# Mutating a nanobody against a putative acyl carrier protein

The target was a putative acyl carrier protein from Mycobacteriales, possibly a single domain of it: METLSPQFDARIRSVLDKLGKMPVAASDIDSASDLYDSGLTSHSSVNVMIGLEDEFDIEFPDSMLQKSTFASIDAISAAVSQLAG

The starting binder was a nanobody (VHH): EVQLLESGGGLVQPGGSLRLSCAASGFTSTSLRMSWVRQAPGKGPEWVSGISLKTGSTYYADSVKGRFTISRDNSKNTLYLQMNSLRAEDTAVYYCARAYFFGGELYFLYRGQGTLVTVSS

Here is the predicted structure of the unmutated complex.
Amino acid sequence: METLSPQFDARIRSVLDKLGKMPVAASDIDSASDLYDSGLTSHSSVNVMIGLEDEFDIEFPDSMLQKSTFASIDAISAAVSQLAG
Amino acid sequence: EVQLLESGGGLVQPGGSLRLSCAASGFTSTSLRMSWVRQAPGKGPEWVSGISLKTGSTYYADSVKGRFTISRDNSKNTLYLQMNSLRAEDTAVYYCARAYFFGGELYFLYRGQGTLVTVSS
């Protein structure tokens, strides 16, 4: 089920800008593009995850604590959608 | 500034019990997961147990499941590890930590100085 992508998208991008430590603005990253190619690291992924938990009032299960969950804005949106829903 | 202070370690006989405490302060996020991690002499760190401070969900390594219980007192920012049926292989320095398994690796964001647990006859 498609969720309200534009609402999640802006909030996800805000968290990425605050915590992702990437050399490019999140607004310049296509939602399907690989965030690790854009400068995300495993360490900054953990910080982004924590920021997303706070932003969306969710908790990522251990099964989602892997690079694929945070590989793109679309992947993050799908995970947040599942946990918030 | 984040500060974590462990206490409650000591010498205990096999089969005995011990309760560790961790006083936590200085966190700037409301979405917290806390863990106990241990390091036996000559070995790398081993994640033992975790708790979500938000939901209360608890998690355990297979090596301690059924013997150890993690808990928290929300009003006092204190994390506990109740250790029962202790074995010699549980001998380690125990750390209260904010740590995550991510991509199969353990990432420490914060940890205390540790408290030594020795299980010996």

Residues are numbered sequentially along each chain, not by an antibody scheme. Every structure and binding outcome here was computed rather than measured.

The site was largely helical. The nanobody's CDR1 and CDR2 loops faced an acidic stretch of the target formed by Glu53, Asp54, Asp57, Glu59 and Asp62. CDR3 lay across a more hydrophobic surface of Val46, Met49, Ile50, Leu65 and Phe70, bordered by polar residues. Each variant was made from the best design so far, the incumbent, and compared with it.

## 1. Arginine 33 to threonine

Arg33 in CDR1 formed salt bridges with the target's Glu59 and Asp62 and hydrogen-bonded to the backbone of Phe60. The threonine variant ranked worse and was dropped. It could not be placed reliably on the target, but a short, neutral side chain presumably lacked the reach and charge to engage those acids.

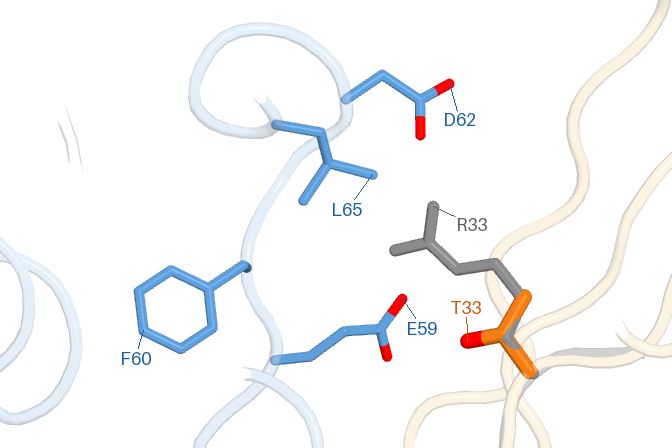
Arginine 33 (gray) to threonine (orange), with the variant overlaid on the earlier pose and target Glu59, Phe60, Asp62 and Leu65 in blue. These views use one predicted model apiece and draw its polar contacts as dashes; the description keeps to bonds found in a majority of the models.

## 2. Phenylalanine 108 to isoleucine

Phe108 in CDR3 had no consistent contact with the target. The mutation was predicted to boost binding, and this variant became the incumbent. Ile108 made no lasting contact either, so the contacts did not explain the gain.

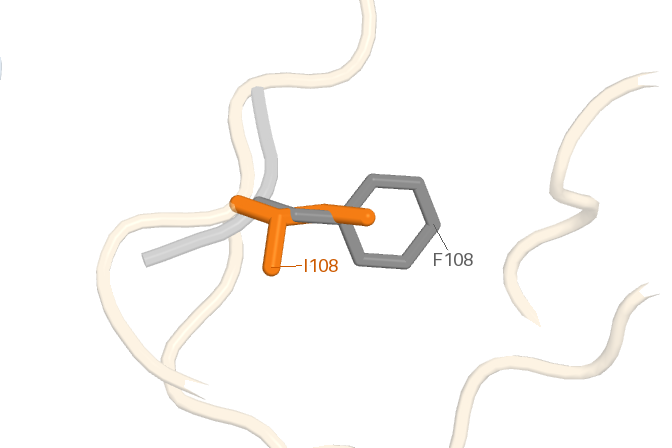
Phenylalanine 108 to isoleucine, with no target residue near enough to draw.

## 3. Glycine 103 to aspartate and tyrosine 107 to isoleucine

In CDR3, Gly103 shared a backbone-to-backbone hydrogen bond with target Leu65, while Tyr107 rested on target Ser42, His43 and Val46. The pair ranked better, and both mutations were carried forward.

Asp103 kept the backbone bond and added packing against target Gln66 and Lys67, and Ile107 stayed on His43 and Val46. Elsewhere, binder Ser29 gained a hydrogen bond to target Asp54, binder Tyr100 reached target Leu65, and binder Leu109 met target His43. The loop may have settled more closely, though neither mutation could be credited alone.

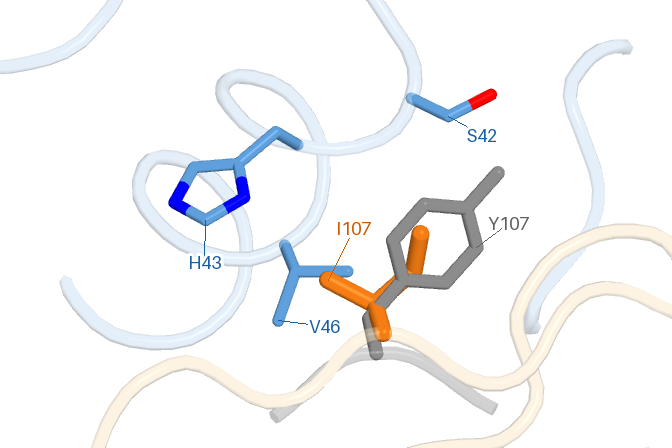
Tyrosine 107 to isoleucine, beside target Ser42, His43 and Val46.

## 4. Serine 52 to asparagine and tyrosine 100 to threonine

Ser52 in CDR2 hydrogen-bonded to target Glu59, and Tyr100 in CDR3 covered target Val46, Met49, Ile50 and Leu65. Together the mutations were predicted to be neutral, and the incumbent stayed.

Asn52 only grazed Glu59, and Thr100 held just Val46. Binder Arg33 traded its salt bridge with target Asp62 for one with Glu53 and picked up Met49 and the Phe60 backbone, which may have offset the losses.

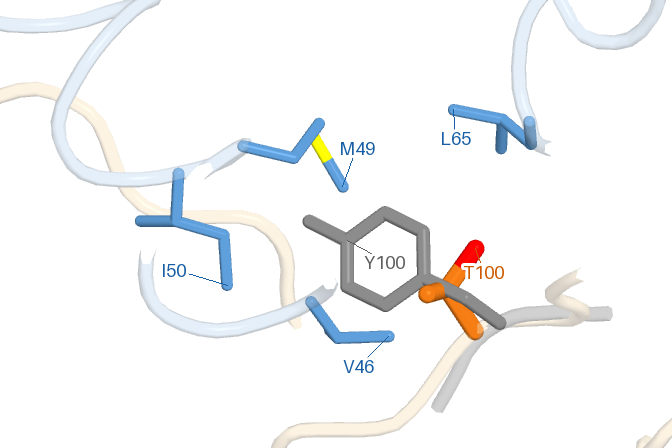
Tyrosine 100 to threonine, with target Val46, Met49, Ile50 and Leu65.

## 5. Lysine 54 to arginine

Lys54 in CDR2 made a salt bridge with target Asp57 and a hydrogen bond to its backbone. The variant ranked about level and was not adopted. Arg54 bridged to both Asp57 and Glu59 of the target and bonded to the Ile58 backbone. Lysine may already have supplied the useful positive charge, leaving little for the extra contacts to add.

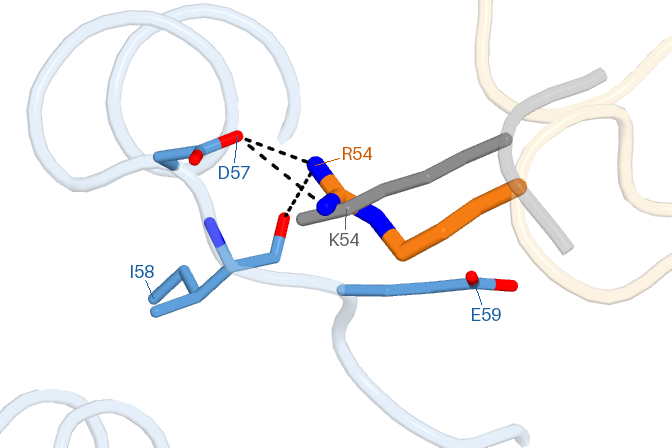
Lysine 54 to arginine, near target Asp57, Ile58 and Glu59.

## 6. Phenylalanine 102 to tryptophan and aspartate 103 to glutamate

Phe102 in CDR3 nestled among target Ser42, Ser45, Val46, Leu65, Gln66, Lys67 and Phe70. Its neighbor Asp103 held the backbone bond to Leu65 and leaned on Gln66 and Lys67. The mutations were predicted to diminish binding and were discarded.

Trp102 lost contact with Lys67, while Glu103 bonded to the Lys67 backbone and gave up the bond to Leu65. The larger side chains may have nudged the loop out of position, but either could have been responsible.

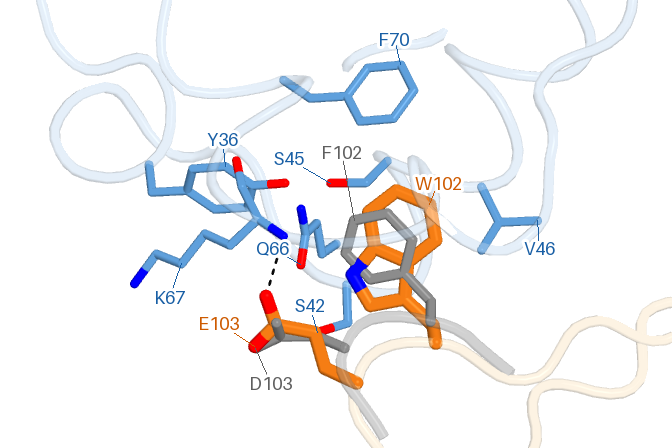
Phenylalanine 102 to tryptophan and aspartate 103 to glutamate, among target residues including Ser42, Val46, Gln66, Lys67 and Phe70.

## 7. Serine 52 to arginine

Binder Ser52 offered a hydrogen bond to target Glu59. Arginine here was predicted to be neutral, so serine remained. Arg52 formed salt bridges with target Glu59 and Asp62 and bonded to the Phe60 backbone, but binder Lys54 lost its backbone bond to target Asp57 and binder Tyr100 slipped off target Leu65. Those losses, or the cost of stripping water from charged groups, may have cancelled the benefit.

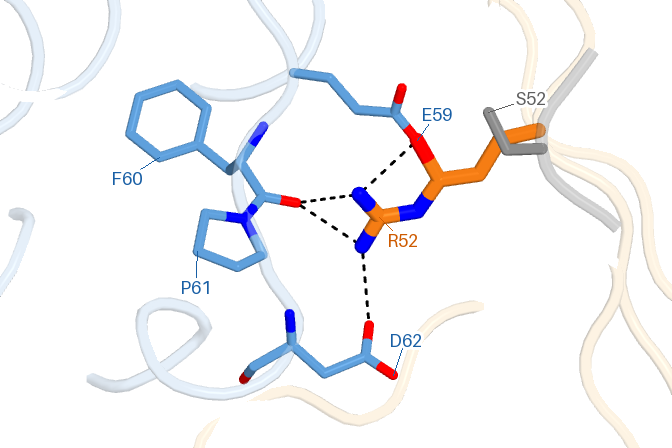
Serine 52 to arginine, facing target Glu59, Phe60, Pro61 and Asp62.

## 8. Phenylalanine 102 to tyrosine and aspartate 103 to glutamine

Binder Phe102 occupied the pocket around target Val46, Leu65 and Phe70, with binder Asp103 lying along target Leu65 to Lys67. This variant ranked worse, leaving the incumbent in place.

Tyr102 gained hydrogen bonds to target Tyr36 and Ser45 but lost its packing on Lys67. Gln103 kept the Leu65 bond and exchanged packing on Lys67 for a bond to its backbone. Burying a hydroxyl may have cost more than its hydrogen bonds repaid, although glutamine could also have contributed.

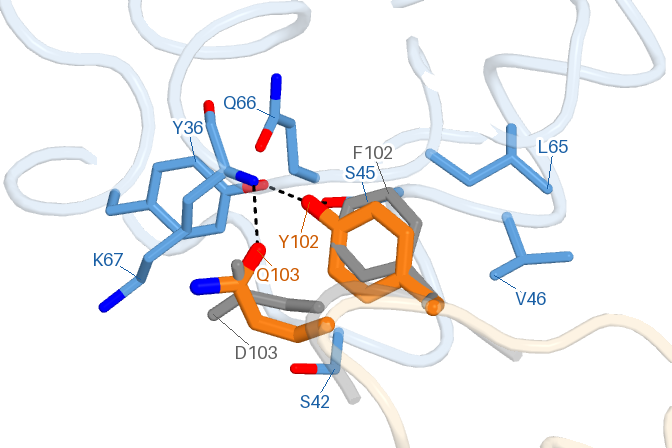
Phenylalanine 102 to tyrosine and aspartate 103 to glutamine, with target residues including Tyr36, Ser45, Leu65, Gln66 and Lys67.

## 9. Aspartate 103 to serine

Besides its backbone bond to target Leu65, binder Asp103 pressed against target Gln66 and Lys67. Serine left predicted binding essentially unchanged and was not kept. Ser103 lost that packing but preserved the Leu65 bond and added one to the Lys67 backbone. The negative charge therefore seemed dispensable.

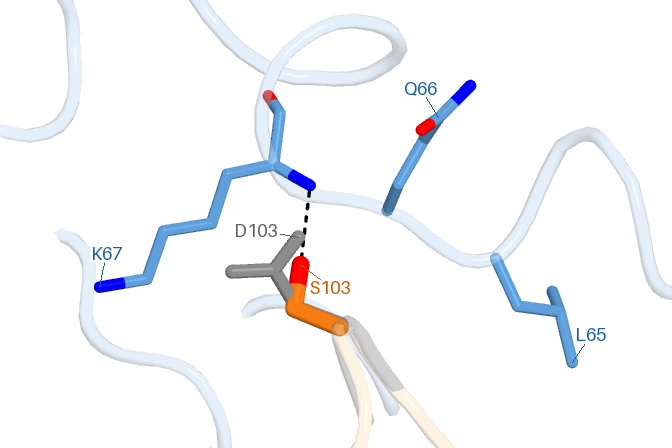
Aspartate 103 to serine, alongside target Leu65, Gln66 and Lys67.

## 10. Lysine 54 to threonine and phenylalanine 102 to asparagine

Binder Lys54 paired with target Asp57, and binder Phe102 filled the pocket lined by target Val46, Leu65 and Phe70. The combination was predicted to be strongly deleterious and was rejected. No dependable model of the complex emerged. Removing a salt bridge and a large hydrophobic ring probably weakened both parts of the interface, in unknown proportions.

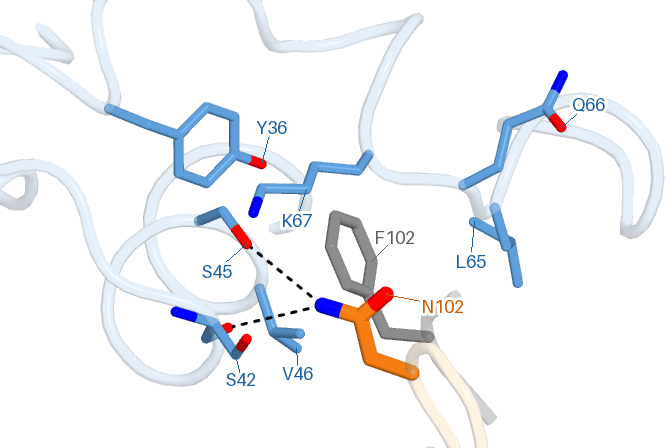
Phenylalanine 102 to asparagine, with target residues including Ser42, Ser45, Val46 and Leu65.

## 11. Phenylalanine 101 to leucine and leucine 109 to tryptophan

In CDR3, Phe101 only brushed target Leu65, and Leu109 sat on target His43 and Val46. The variant ranked about the same, and the incumbent stood.

Both new residues reproduced the old contacts, suggesting that tryptophan's bulk added little. Elsewhere, gains and losses may have balanced: binder Thr55 engaged target Glu59, for example, while binder Arg98 left target Ile50.

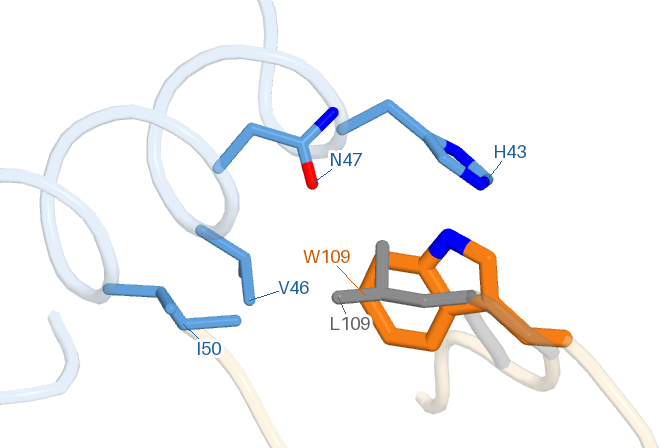
Leucine 109 to tryptophan, near target His43, Val46, Asn47 and Ile50.

## 12. Lysine 54 to arginine and phenylalanine 101 to isoleucine

Binder Lys54 engaged the side chain and backbone of target Asp57, while binder Phe101 skimmed target Leu65. These mutations were predicted to be beneficial, and the variant took over as incumbent.

Arg54 kept those interactions and lay against target Asp57, Ile58 and Glu59. Ile101 still scarcely reached Leu65, but binder Ile107 gained contact with target Ser42. Since Arg54 alone had been neutral in variant 5, the gain probably required Ile101, by itself or with arginine, perhaps through an effect on loop shape.

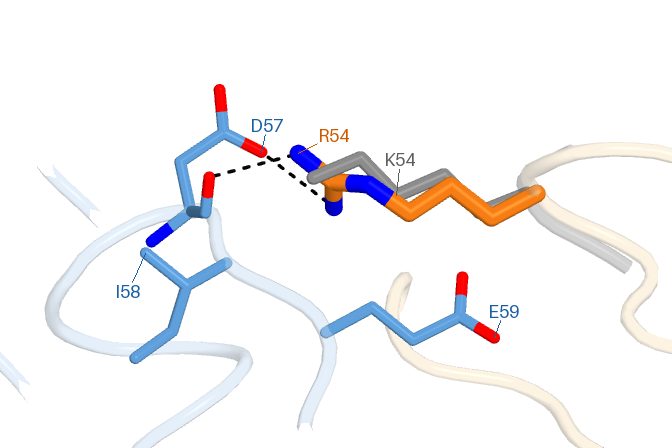
Lysine 54 to arginine, beside target Asp57, Ile58 and Glu59.

## 13. Tyrosine 100 to histidine

Binder Tyr100 spanned target Val46, Met49, Ile50 and Leu65. The histidine variant ranked on a par with the incumbent and was set aside. His100 lost Ile50 and retained the rest. Together with variant 4, this suggested that the full tyrosine side chain was not essential.

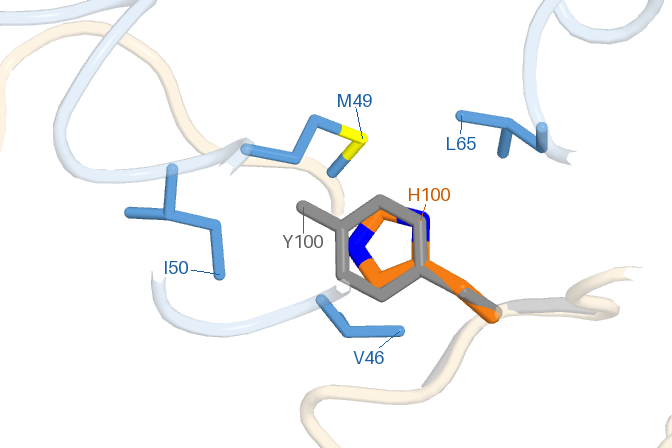
Tyrosine 100 to histidine, with target Val46, Met49, Ile50 and Leu65.

## 14. Arginine 54 to phenylalanine and isoleucine 107 to glutamate

Binder Arg54 ran along target Asp57 to Glu59, forming a salt bridge with Asp57, and binder Ile107 covered target Ser42, His43 and Val46. The variant ranked far worse and was abandoned.

Phe54 made only glancing contact with Glu59. Glu107 stayed on His43 and Val46 and hydrogen-bonded to His43, while binder Leu109 shifted from target His43 to Ile50. The lost salt bridge and a carboxylate placed beside hydrophobic Val46 were both plausible causes.

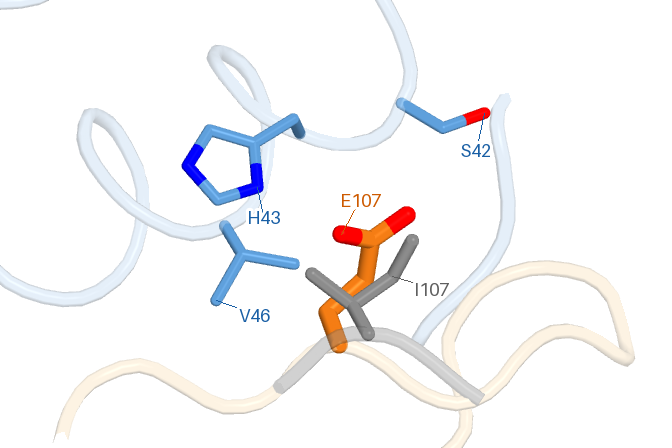
Isoleucine 107 to glutamate, next to target Ser42, His43 and Val46.

## 15. Arginine 54 to tyrosine and phenylalanine 102 to tyrosine

Binder Arg54 paired with target Asp57, and binder Phe102 sat among target Val46, Leu65, Phe70 and their neighbors. The double mutation was predicted to diminish binding, so neither change was retained.

Tyr54 rested on target Glu59 and lost Asp57. Tyr102 kept the pocket contacts and added a hydrogen bond to target Tyr36. The missing positive charge, the buried hydroxyl or both could have accounted for the decline.

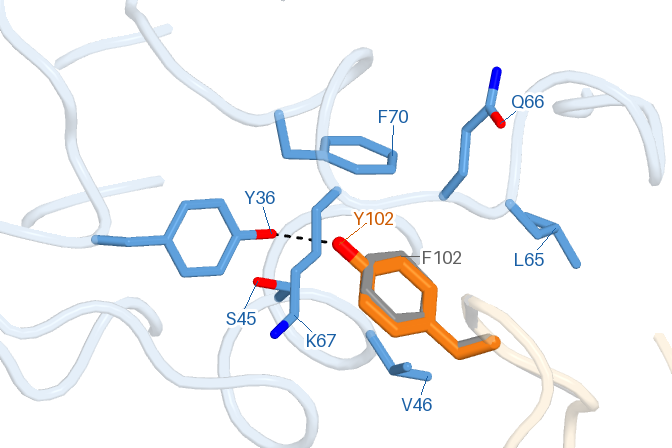
Phenylalanine 102 to tyrosine, among target residues including Tyr36, Ser45, Val46, Leu65 and Phe70.

## 16. Serine 31 to asparagine and leucine 109 to isoleucine

Ser31 in CDR1 touched and hydrogen-bonded to target Glu53, and its backbone bonded to target Asp54. Binder Leu109 lay on target His43 and Val46. The variant ranked better and became the incumbent.

Asn31 bonded to the Glu53 backbone, Ile109 kept leucine's partners, and binder Arg54 lost its packing on target Asp57 and Ile58. These contacts did not explain the improvement, and neither mutation was tested alone.

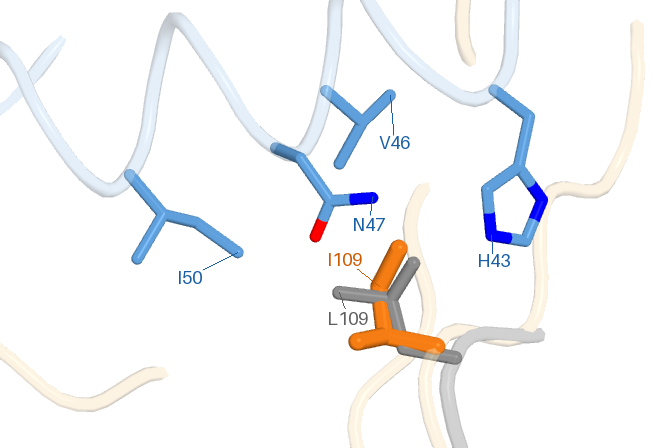
Leucine 109 to isoleucine, near target His43, Val46, Asn47 and Ile50.

## The final design and what the target favored

Variant 16 was the best design overall: EVQLLESGGGLVQPGGSLRLSCAASGFTSTNLRMSWVRQAPGKGPEWVSGISLRTGSTYYADSVKGRFTISRDNSKNTLYLQMNSLRAEDTAVYYCARAYIFDGELIIIYRGQGTLVTVSS

It ranked far better than the start, and its interface was predicted with confidence. It carried serine 31 to asparagine, lysine 54 to arginine, glycine 103 to aspartate, and isoleucine in place of Phe101, Tyr107, Phe108 and Leu109.

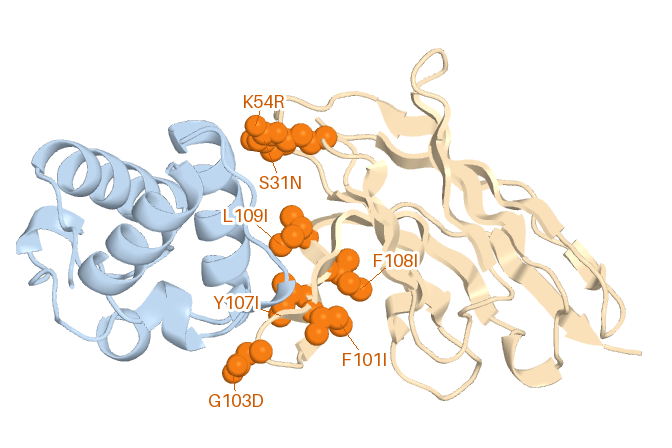
The final complex, with the target in pale blue, the binder in pale orange and the side chains that differ from the start as orange spheres.

The predictions favored positive charge opposite the target's acidic stretch: arginine at binder position 33, near target Asp62, and lysine or arginine at 54, against target Asp57. Small polar residues at binder positions 29, 31 and 52 supplied hydrogen bonds nearby, and a further arginine at 52 brought no gain.

On the hydrophobic surface, they favored binder Phe102 in the pocket by target Val46, Leu65 and Phe70, with the backbone of binder residue 103, aspartate or serine, bonded to Leu65. The best design had isoleucines at 107 and 109 over target His43 and Val46, and also at 101 and 108, where direct contact was slight or absent. Binder position 100 tolerated smaller side chains.

The predictions argued against threonine at 33. Every variant that removed the charge at 54, replaced Phe102 with a larger or more polar residue, lengthened 103 or put an acid at 107 also ranked worse, although those changes were tested only in pairs. New hydrogen bonds and salt bridges were, on their own, a poor guide to better predicted binding.